# A nanobody for the mixed greasy and polar site of CMH31_01340

The chemical problem here is a surface that asks for two things at once. The site on the bacterial UPF0102 protein CMH31_01340 combines greasy helix and strand side chains with tyrosines, glutamines, serines and acidic residues. A binder has to bury the first group without stranding the second. The binder is a nanobody, a single antibody domain that makes contact mainly through three loops, CDR1 to CDR3.

Structures and outcomes alike are computed, not measured: a change in binding means that a structure prediction model judges a variant's interface more or less favorably. Whether any of these designs really binds is unknown.

Target sequence: MVKTHKQKTYDRGIWAEKYAAGYLVAKGYKILEERYKTQYGEIDLIIQKGNVIAFVEVKSRRSIDEALESITPKMRTRIGNAAQYYLSQNEEAIYCDLRFDVIAIKPPLFLAHLDNAWCLDA

Starting nanobody: QVQLQESGGGLVEAGGSLRLSCLGSGLTSSLIGMGWFRQAPGKEREFVASIFWNIGTINYADSVKGRFTISRDNAKNTVYLQMSSLKPEDTAVYYCAGLHSTFKTVWGQGTQVTVSS

Here is the predicted structure of the unmutated complex.
Amino acid sequence: MVKTHKQKTYDRGIWAEKYAAGYLVAKGYKILEERYKTQYGEIDLIIQKGNVIAFVEVKSRRSIDEALESITPKMRTRIGNAAQYYLSQNEEAIYCDLRFDVIAIKPPLFLAHLDNAWCLDA
Amino acid sequence: QVQLQESGGGLVEAGGSLRLSCLGSGLTSSLIGMGWFRQAPGKEREFVASIFWNIGTINYADSVKGRFTISRDNAKNTVYLQMSSLKPEDTAVYYCAGLHSTFKTVWGQGTQVTVSS
């Protein structure tokens, strides 16, 4: 059975997110949301460890630098809007330390996780 | 920096109304949302209402829906909480909270609301 190029790309994205989620659990994070979609934007993973909640973007790249370069200002705005919506629906999260993270991943051999990869500056 | 100052608290009889104000000063253009929380003696601080103006959402705790209204005056950098049909269980210190664009929370000092029977 031959999958289309679009289906292969979609399947790889799902596998990358699942691989990243497993890595994060192994690091002691709790997965709060996977593929959090809103009318304002979407977030690949929302995770928590202690008093920290992180909004995570997962990119199939060989380095953090390449992953960061692929996250455009428009994408950062949409991720930020989805995060604001998350806070509006989960009011206790305002007490946590909030951050935006990036995971660059190329299975089976490469994964890098950058905490505080960007912030929403006006 | 952003600083928040609440006002409008006081003593009111049950069934009455009060309007709380939260005035932002400093770099208030960096705020992306504001809300009200309250803390009664011996209890944890609880959510009351929020407004996030970049995405246009307003939310209320179930306990205050239909009685309280949150609103924003952009020209005055002020968020209001109009409280109506007040009950003794609404007695608390009310805190304004602001969410900075860096996703850091700024808290006001609080204003006392006391509702007598």

Numbering runs sequentially along each chain, so it does not follow antibody numbering schemes.

In the starting model, binder F103 in CDR3 reaches the greasiest part of the target: F55, A83, Q84, L87, L98, F100 and L120. Binder L99 lies against target L87 and I94. In CDR2, binder F52 covers target Q84 and S88, while I55 touches Y40, N81, Q84 and Y85. Framework residues F37, R45, F47 and W107 meet the helix end around target E91, I94 and Y95. This design is the first template.

## F52K, L99E, K104W

The target bound by the F52K, L99E, K104W variant is predicted to associate far less readily than with the template, which stays in place. F52 in CDR2 and L99 in CDR3 both cover nonpolar surface, whereas K104 has no steady target contact. The model finds no dependable placement for the variant, so there are no new contacts to read. A likely reason is that K52 and E99 put charge where the target offers L87 and I94, but the three mutations are not separated.

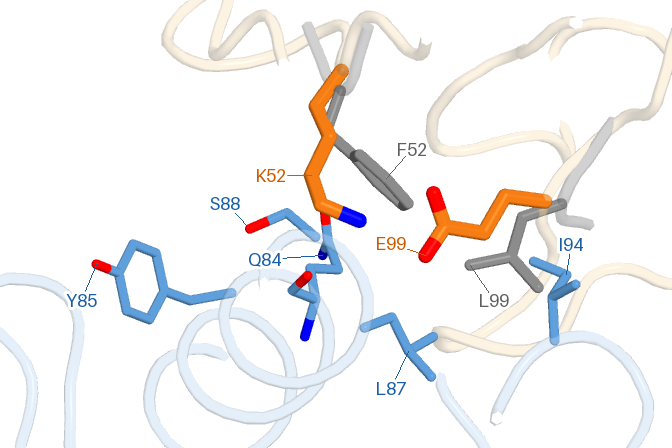
F52K and L99E, new side chains in orange and old ones in gray, laid onto the earlier pose near target Q84, Y85, L87, S88 and I94 in blue. These views use one predicted model apiece and draw its polar contacts as dashes; the text counts only contacts that most of the models share.

## L99Y, S101V, T102Y

Here's what L99Y, S101V and T102Y together do to this binder: they lower predicted affinity, and the template is kept. All three sit in CDR3. Y99 keeps I94 but loses L87. V101 now rests on target L120, which S101 only grazes, and Y102 moves onto C119. Elsewhere, binder R45 loses Y95 and F52 loses Q84. The added bulk probably disturbs neighboring contacts, though no single mutation can be blamed.

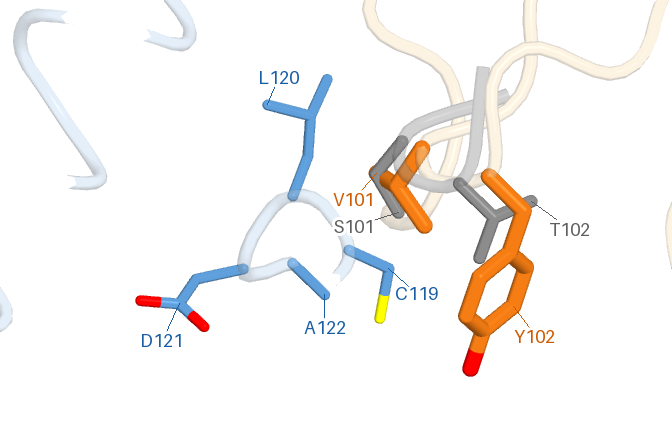
S101V and T102Y beside target C119, L120, D121 and A122.

## F103I

The F103I mutation severely compromises predicted affinity for the target, so the template does not change. F103 is the CDR3 residue with the most contacts, touching F55, A83, Q84, L87, L98, F100 and L120. With isoleucine there, the model no longer gives a dependable pose. Isoleucine is greasy too, so the likely shortfall is its smaller size and missing aromatic ring. This is a single mutation, so the effect belongs to position 103.

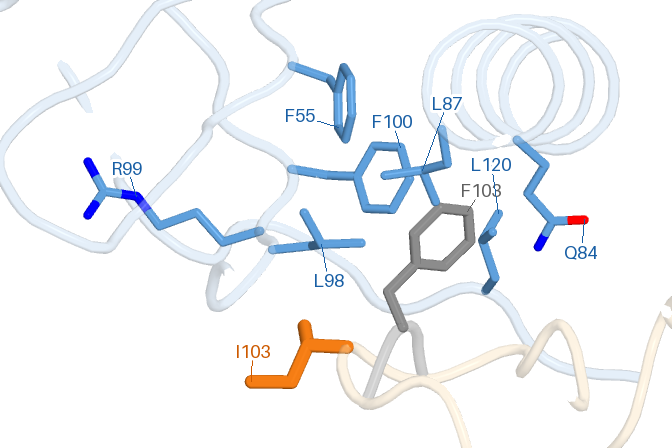
F103I among target F55, Q84, L87, L98, R99, F100 and L120.

## T57E

With T57E, the nanobody is predicted to associate more readily than the template, and this variant becomes the new template. T57 in CDR2 touches only target Y85. E57 keeps that contact, adds Y40 and forms a hydrogen bond with it. There is a cost: N59 loses its bond to the S88 backbone, and L99 loses I94. The longer side chain's reach to Y40 plausibly outweighs those losses.

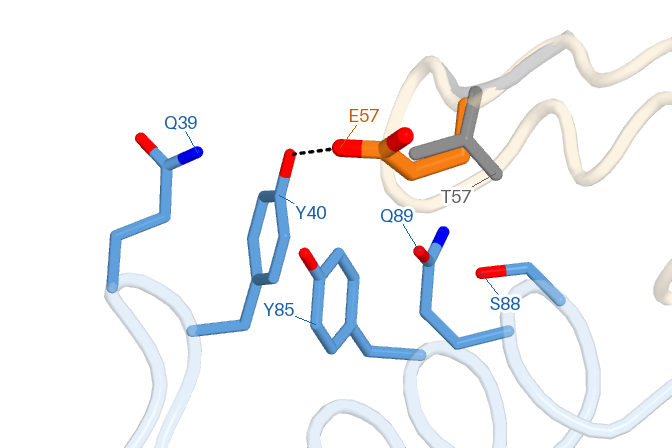
T57E near target Q39, Y40, Y85, S88 and Q89.

## F52L, S101W, T102S

Here's what F52L, S101W and T102S do to this binder: they lower predicted affinity by a large margin, and the T57E template stays. In that template, F52 covers Q84, L87 and S88, while S101 bonds to the L120 backbone and touches A122. T102 only grazes L120. The variant has no trustworthy pose. Leucine lacks the aromatic ring of F52 and tryptophan is far bulkier than serine; either could contribute, and the contacts can't say which.

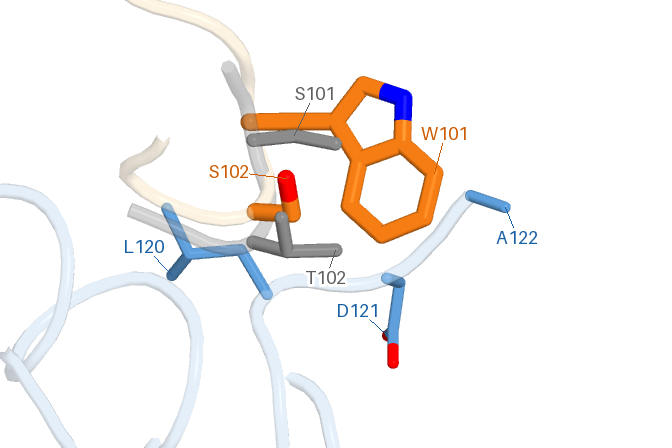
S101W and T102S near target L120, D121 and A122.

## F52H, I55Q

The F52H and I55Q mutations, both in CDR2, strongly compromise predicted affinity for the target, and the template is unchanged. F52 covers Q84, L87 and S88. I55 touches Y40, N81, Q84 and Y85, and its backbone bonds to Y40. No reliable pose remains to show what replaces these contacts. Both new side chains are more polar, which probably weakens the nonpolar contact, but the pair is not separated.

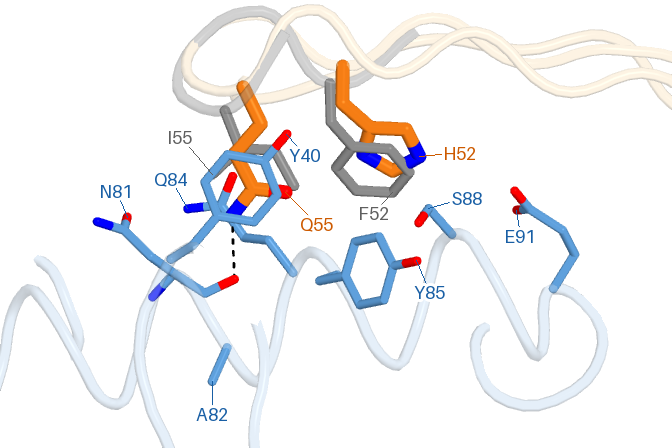
I55Q and F52H facing target Y40, N81, A82, Q84, Y85, S88 and E91.

## F52L, T102A, F103L

The target is predicted to associate with the F52L, T102A, F103L variant far less readily than with the template, which carries on. T102 has little to lose, grazing only L120. F52 and F103, by contrast, supply much of the aromatic contact with the target, and both become leucine. The model again offers no dependable pose. Leucine stays greasy, so the missing rings are the likelier problem, in line with F103I.

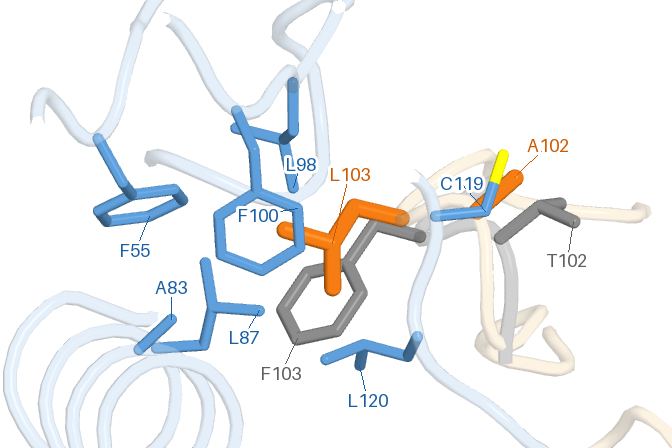
F103L and T102A near target F55, A83, L87, L98, F100, C119 and L120.

## S101F, F103V, T105V

Here's what S101F, F103V and T105V do to this binder: they lower predicted affinity by a large margin, so the template holds. F101 takes over much of the old F103 surface, touching A83, Q84, L87, L98, F100 and L120, while V103 has no steady contact. V105 still lies against I94 but loses T105's bond to the I94 backbone. L99 trades L87 for I94. Moving the ring two positions along the loop apparently doesn't replace F103, even with similar contacts.

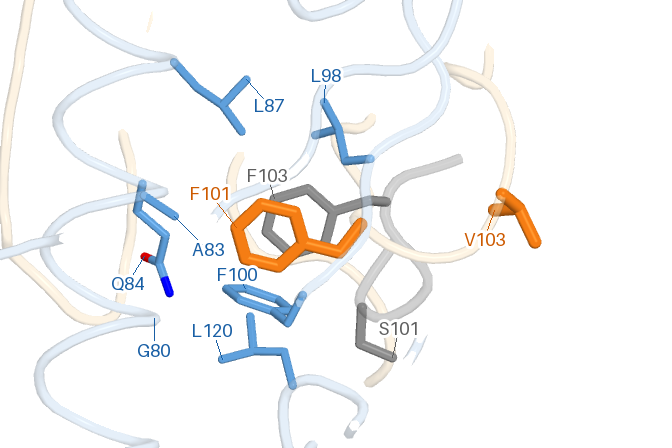
S101F and F103V, with the old binder laid onto the new pose, near target G80, A83, Q84, L87, L98, F100 and L120.

## F52Y, E57V

The F52Y and E57V mutations boost predicted affinity for the target, and the variant becomes the new template. Y52 keeps the contacts of F52 with Q84, L87 and S88. V57 gives up the hydrogen bond to Y40 but still touches Y40 and Y85. N59 swaps its Q89 bond for one to the S88 backbone, and L99 regains I94. Keeping an aromatic ring at 52 probably helps preserve that contact; which mutation brings the gain is unresolved.

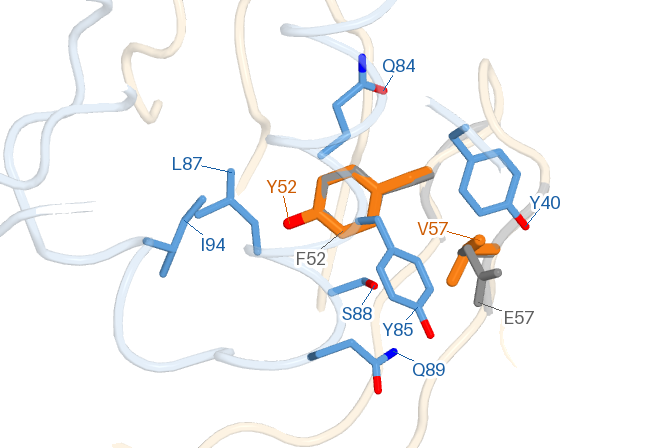
E57V and F52Y near target Y40, Q84, Y85, L87, S88, Q89 and I94.

## G33A

The G33A variant is predicted to associate with the target about as readily as the template, which is retained. Position 33 is in CDR1 and has no steady target contact with either residue. The mutation adds only a methyl group, so a neutral result is unsurprising.

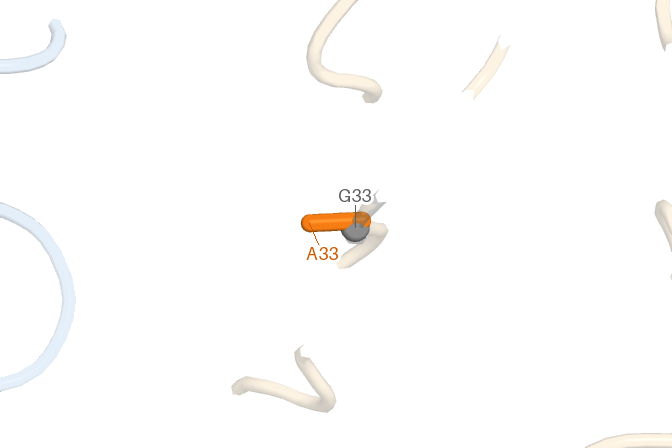
G33A in CDR1, with no target residue close enough to be drawn.

## T105A

Here's what T105A does to this binder: it leaves predicted affinity about the same, and the template stays. T105, late in CDR3, bonds to the I94 backbone and rests against I94. A105 loses the bond but keeps the nonpolar contact. That contact is probably enough here, making the hydrogen bond dispensable.

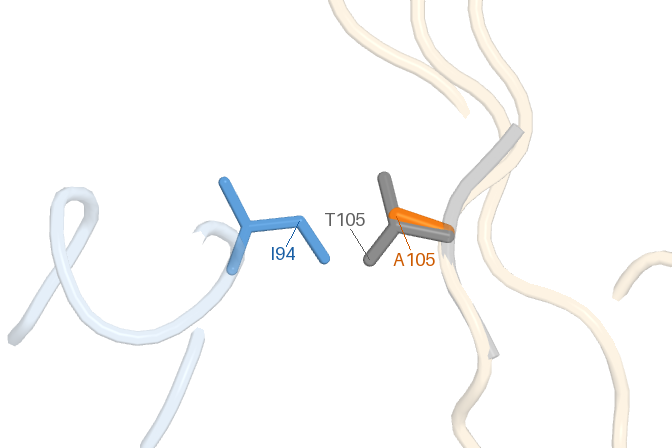
T105A beside target I94.

## I55M

The I55M mutation severely compromises predicted affinity for the target, and the template is not replaced. I55 in CDR2 touches Y40, N81, Q84 and Y85; with methionine, no dependable pose is left. Methionine is also nonpolar, so greasiness alone seems insufficient. The compact, branched shape of isoleucine may matter.

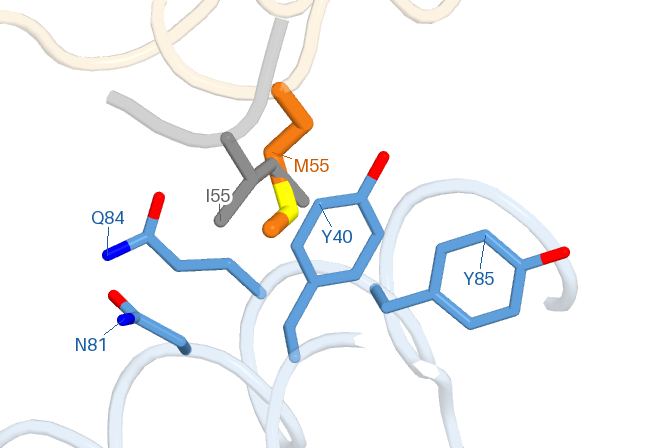
I55M facing target Y40, N81, Q84 and Y85.

## S101H, F103N, T105S

The target is predicted to associate far less readily with the S101H, F103N, T105S variant than with the template, which remains. H101 gains contacts with G80, Q84, F100 and L120, including hydrogen bonds to Q84 and the G80 backbone. N103 only grazes L98, S105 keeps just its bond to the I94 backbone, and the whole pose shifts. New polar contacts seem a poor trade for the greasy ones F103 made.

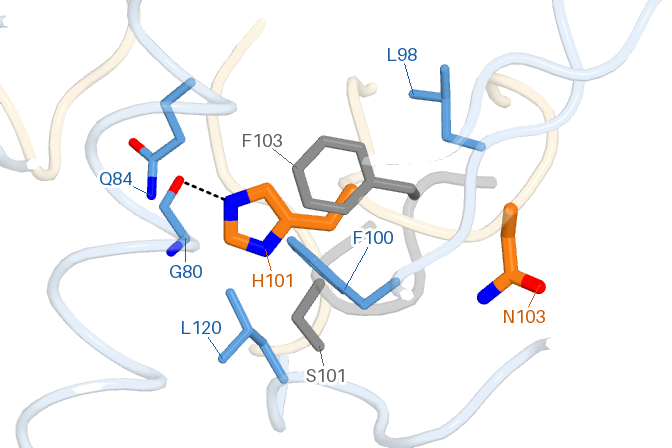
F103N and S101H, with the old binder laid onto the new pose, near target G80, Q84, L98, F100 and L120.

## H100L, T102S, T105A

Here's what H100L, T102S and T105A do to this binder: they raise predicted affinity, and the variant becomes the new template. All are in CDR3. Position 100 has no steady contact before or after, S102 just grazes L120, and A105 keeps I94 without the backbone bond. T105A alone is neutral, so the gain seems to need H100L, T102S or the combination. The contacts don't explain it.

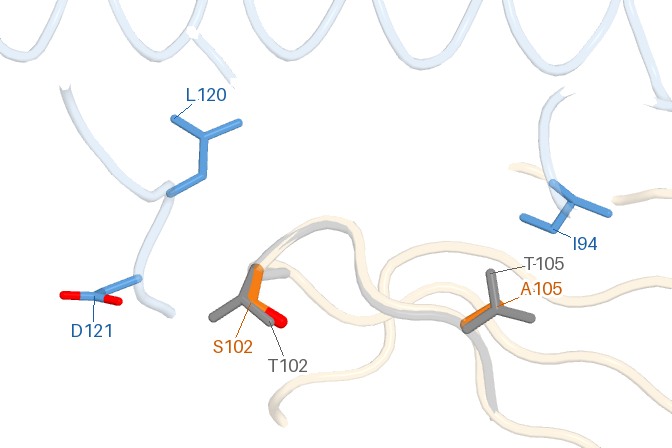
T105A and T102S near target I94, L120 and D121.

## S29E, S30R, S101N

The S29E, S30R and S101N mutations together spare predicted affinity for the target, leaving it about the same, and the template stays. In CDR1, E29 loses a slight touch on A122, while R30 bonds to the D121 backbone and rests on A122. In CDR3, N101 keeps S101's bond to the L120 backbone. The extra bond at this edge apparently adds little overall.

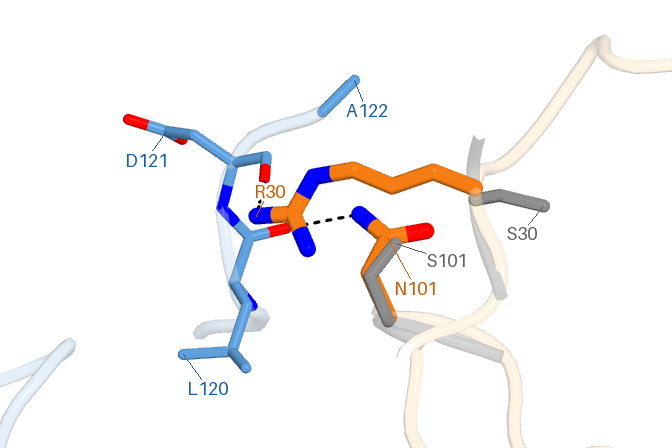
S101N and S30R near target L120, D121 and A122.

## I55Y, L99F

The I55Y, L99F variant is predicted to associate with the target far less readily than the template, which is kept. Y55 still touches Y40, Q84 and Y85 and gains a bond to Q84, but loses N81 and the backbone bond to Y40. F99 keeps I94 and loses L87. Elsewhere, R45 loses Y95, Y52 loses Q84 and V57 loses Y40. The larger rings probably displace their neighbors, though the two mutations are not separated.

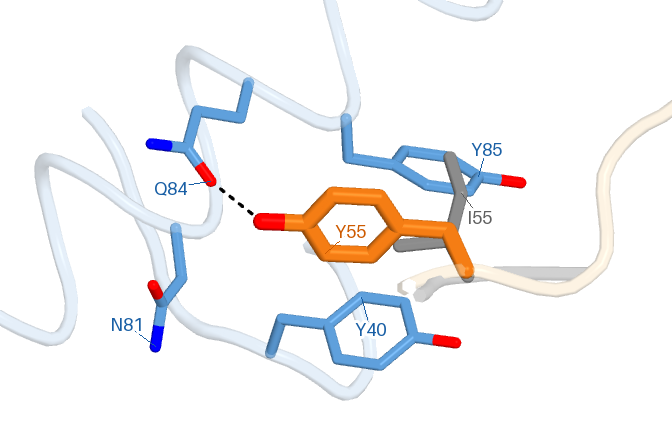
I55Y, with the old binder laid onto the new pose, near target Y40, N81, Q84 and Y85.

## The overall best

The best design is the H100L, T102S, T105A variant, which also carries F52Y and V57 from earlier templates. It is predicted to bind far better than the starting nanobody, with a confidently modelled interface.

Final sequence: QVQLQESGGGLVEAGGSLRLSCLGSGLTSSLIGMGWFRQAPGKEREFVASIYWNIGVINYADSVKGRFTISRDNAKNTVYLQMSSLKPEDTAVYYCAGLLSSFKAVWGQGTQVTVSS

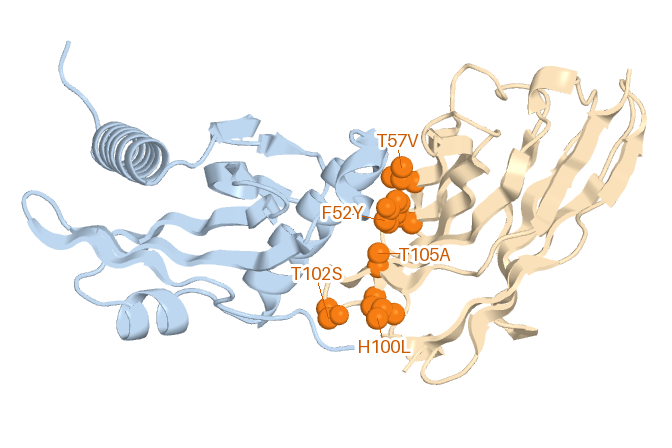
The whole final complex, target in pale blue and binder in pale orange, with side chains that differ from the start as orange spheres.

## What this target wants from a binder

The predictions favor a phenylalanine at binder position 103, set against target F55, L87, L98, F100 and L120. Isoleucine fails there on its own, and leucine, valine and asparagine fail in company. Position 55 favors isoleucine beside Y40, N81, Q84 and Y85: methionine fails alone, while glutamine and tyrosine fail in combinations.

Position 52 appears to want an aromatic side chain over Q84, L87 and S88. Tyrosine is accepted, while lysine, leucine and histidine appear only in losing combinations. Leucine at 99 looks worth keeping against L87 and I94, since glutamate, tyrosine and phenylalanine all accompany losses, though none is tested alone. Position 57 does well with a side chain that reaches both Y40 and Y85, and a hydrogen bond there seems optional.

The edges are more forgiving. Alanine suffices at 105 against I94, and a small polar residue at 101 can bond to the L120 backbone. Bulkier residues at 101 appear only in losing combinations. What to avoid, as far as the predictions go, is giving up central greasy contact for charge or new hydrogen bonds, or assuming that any greasy side chain will fit.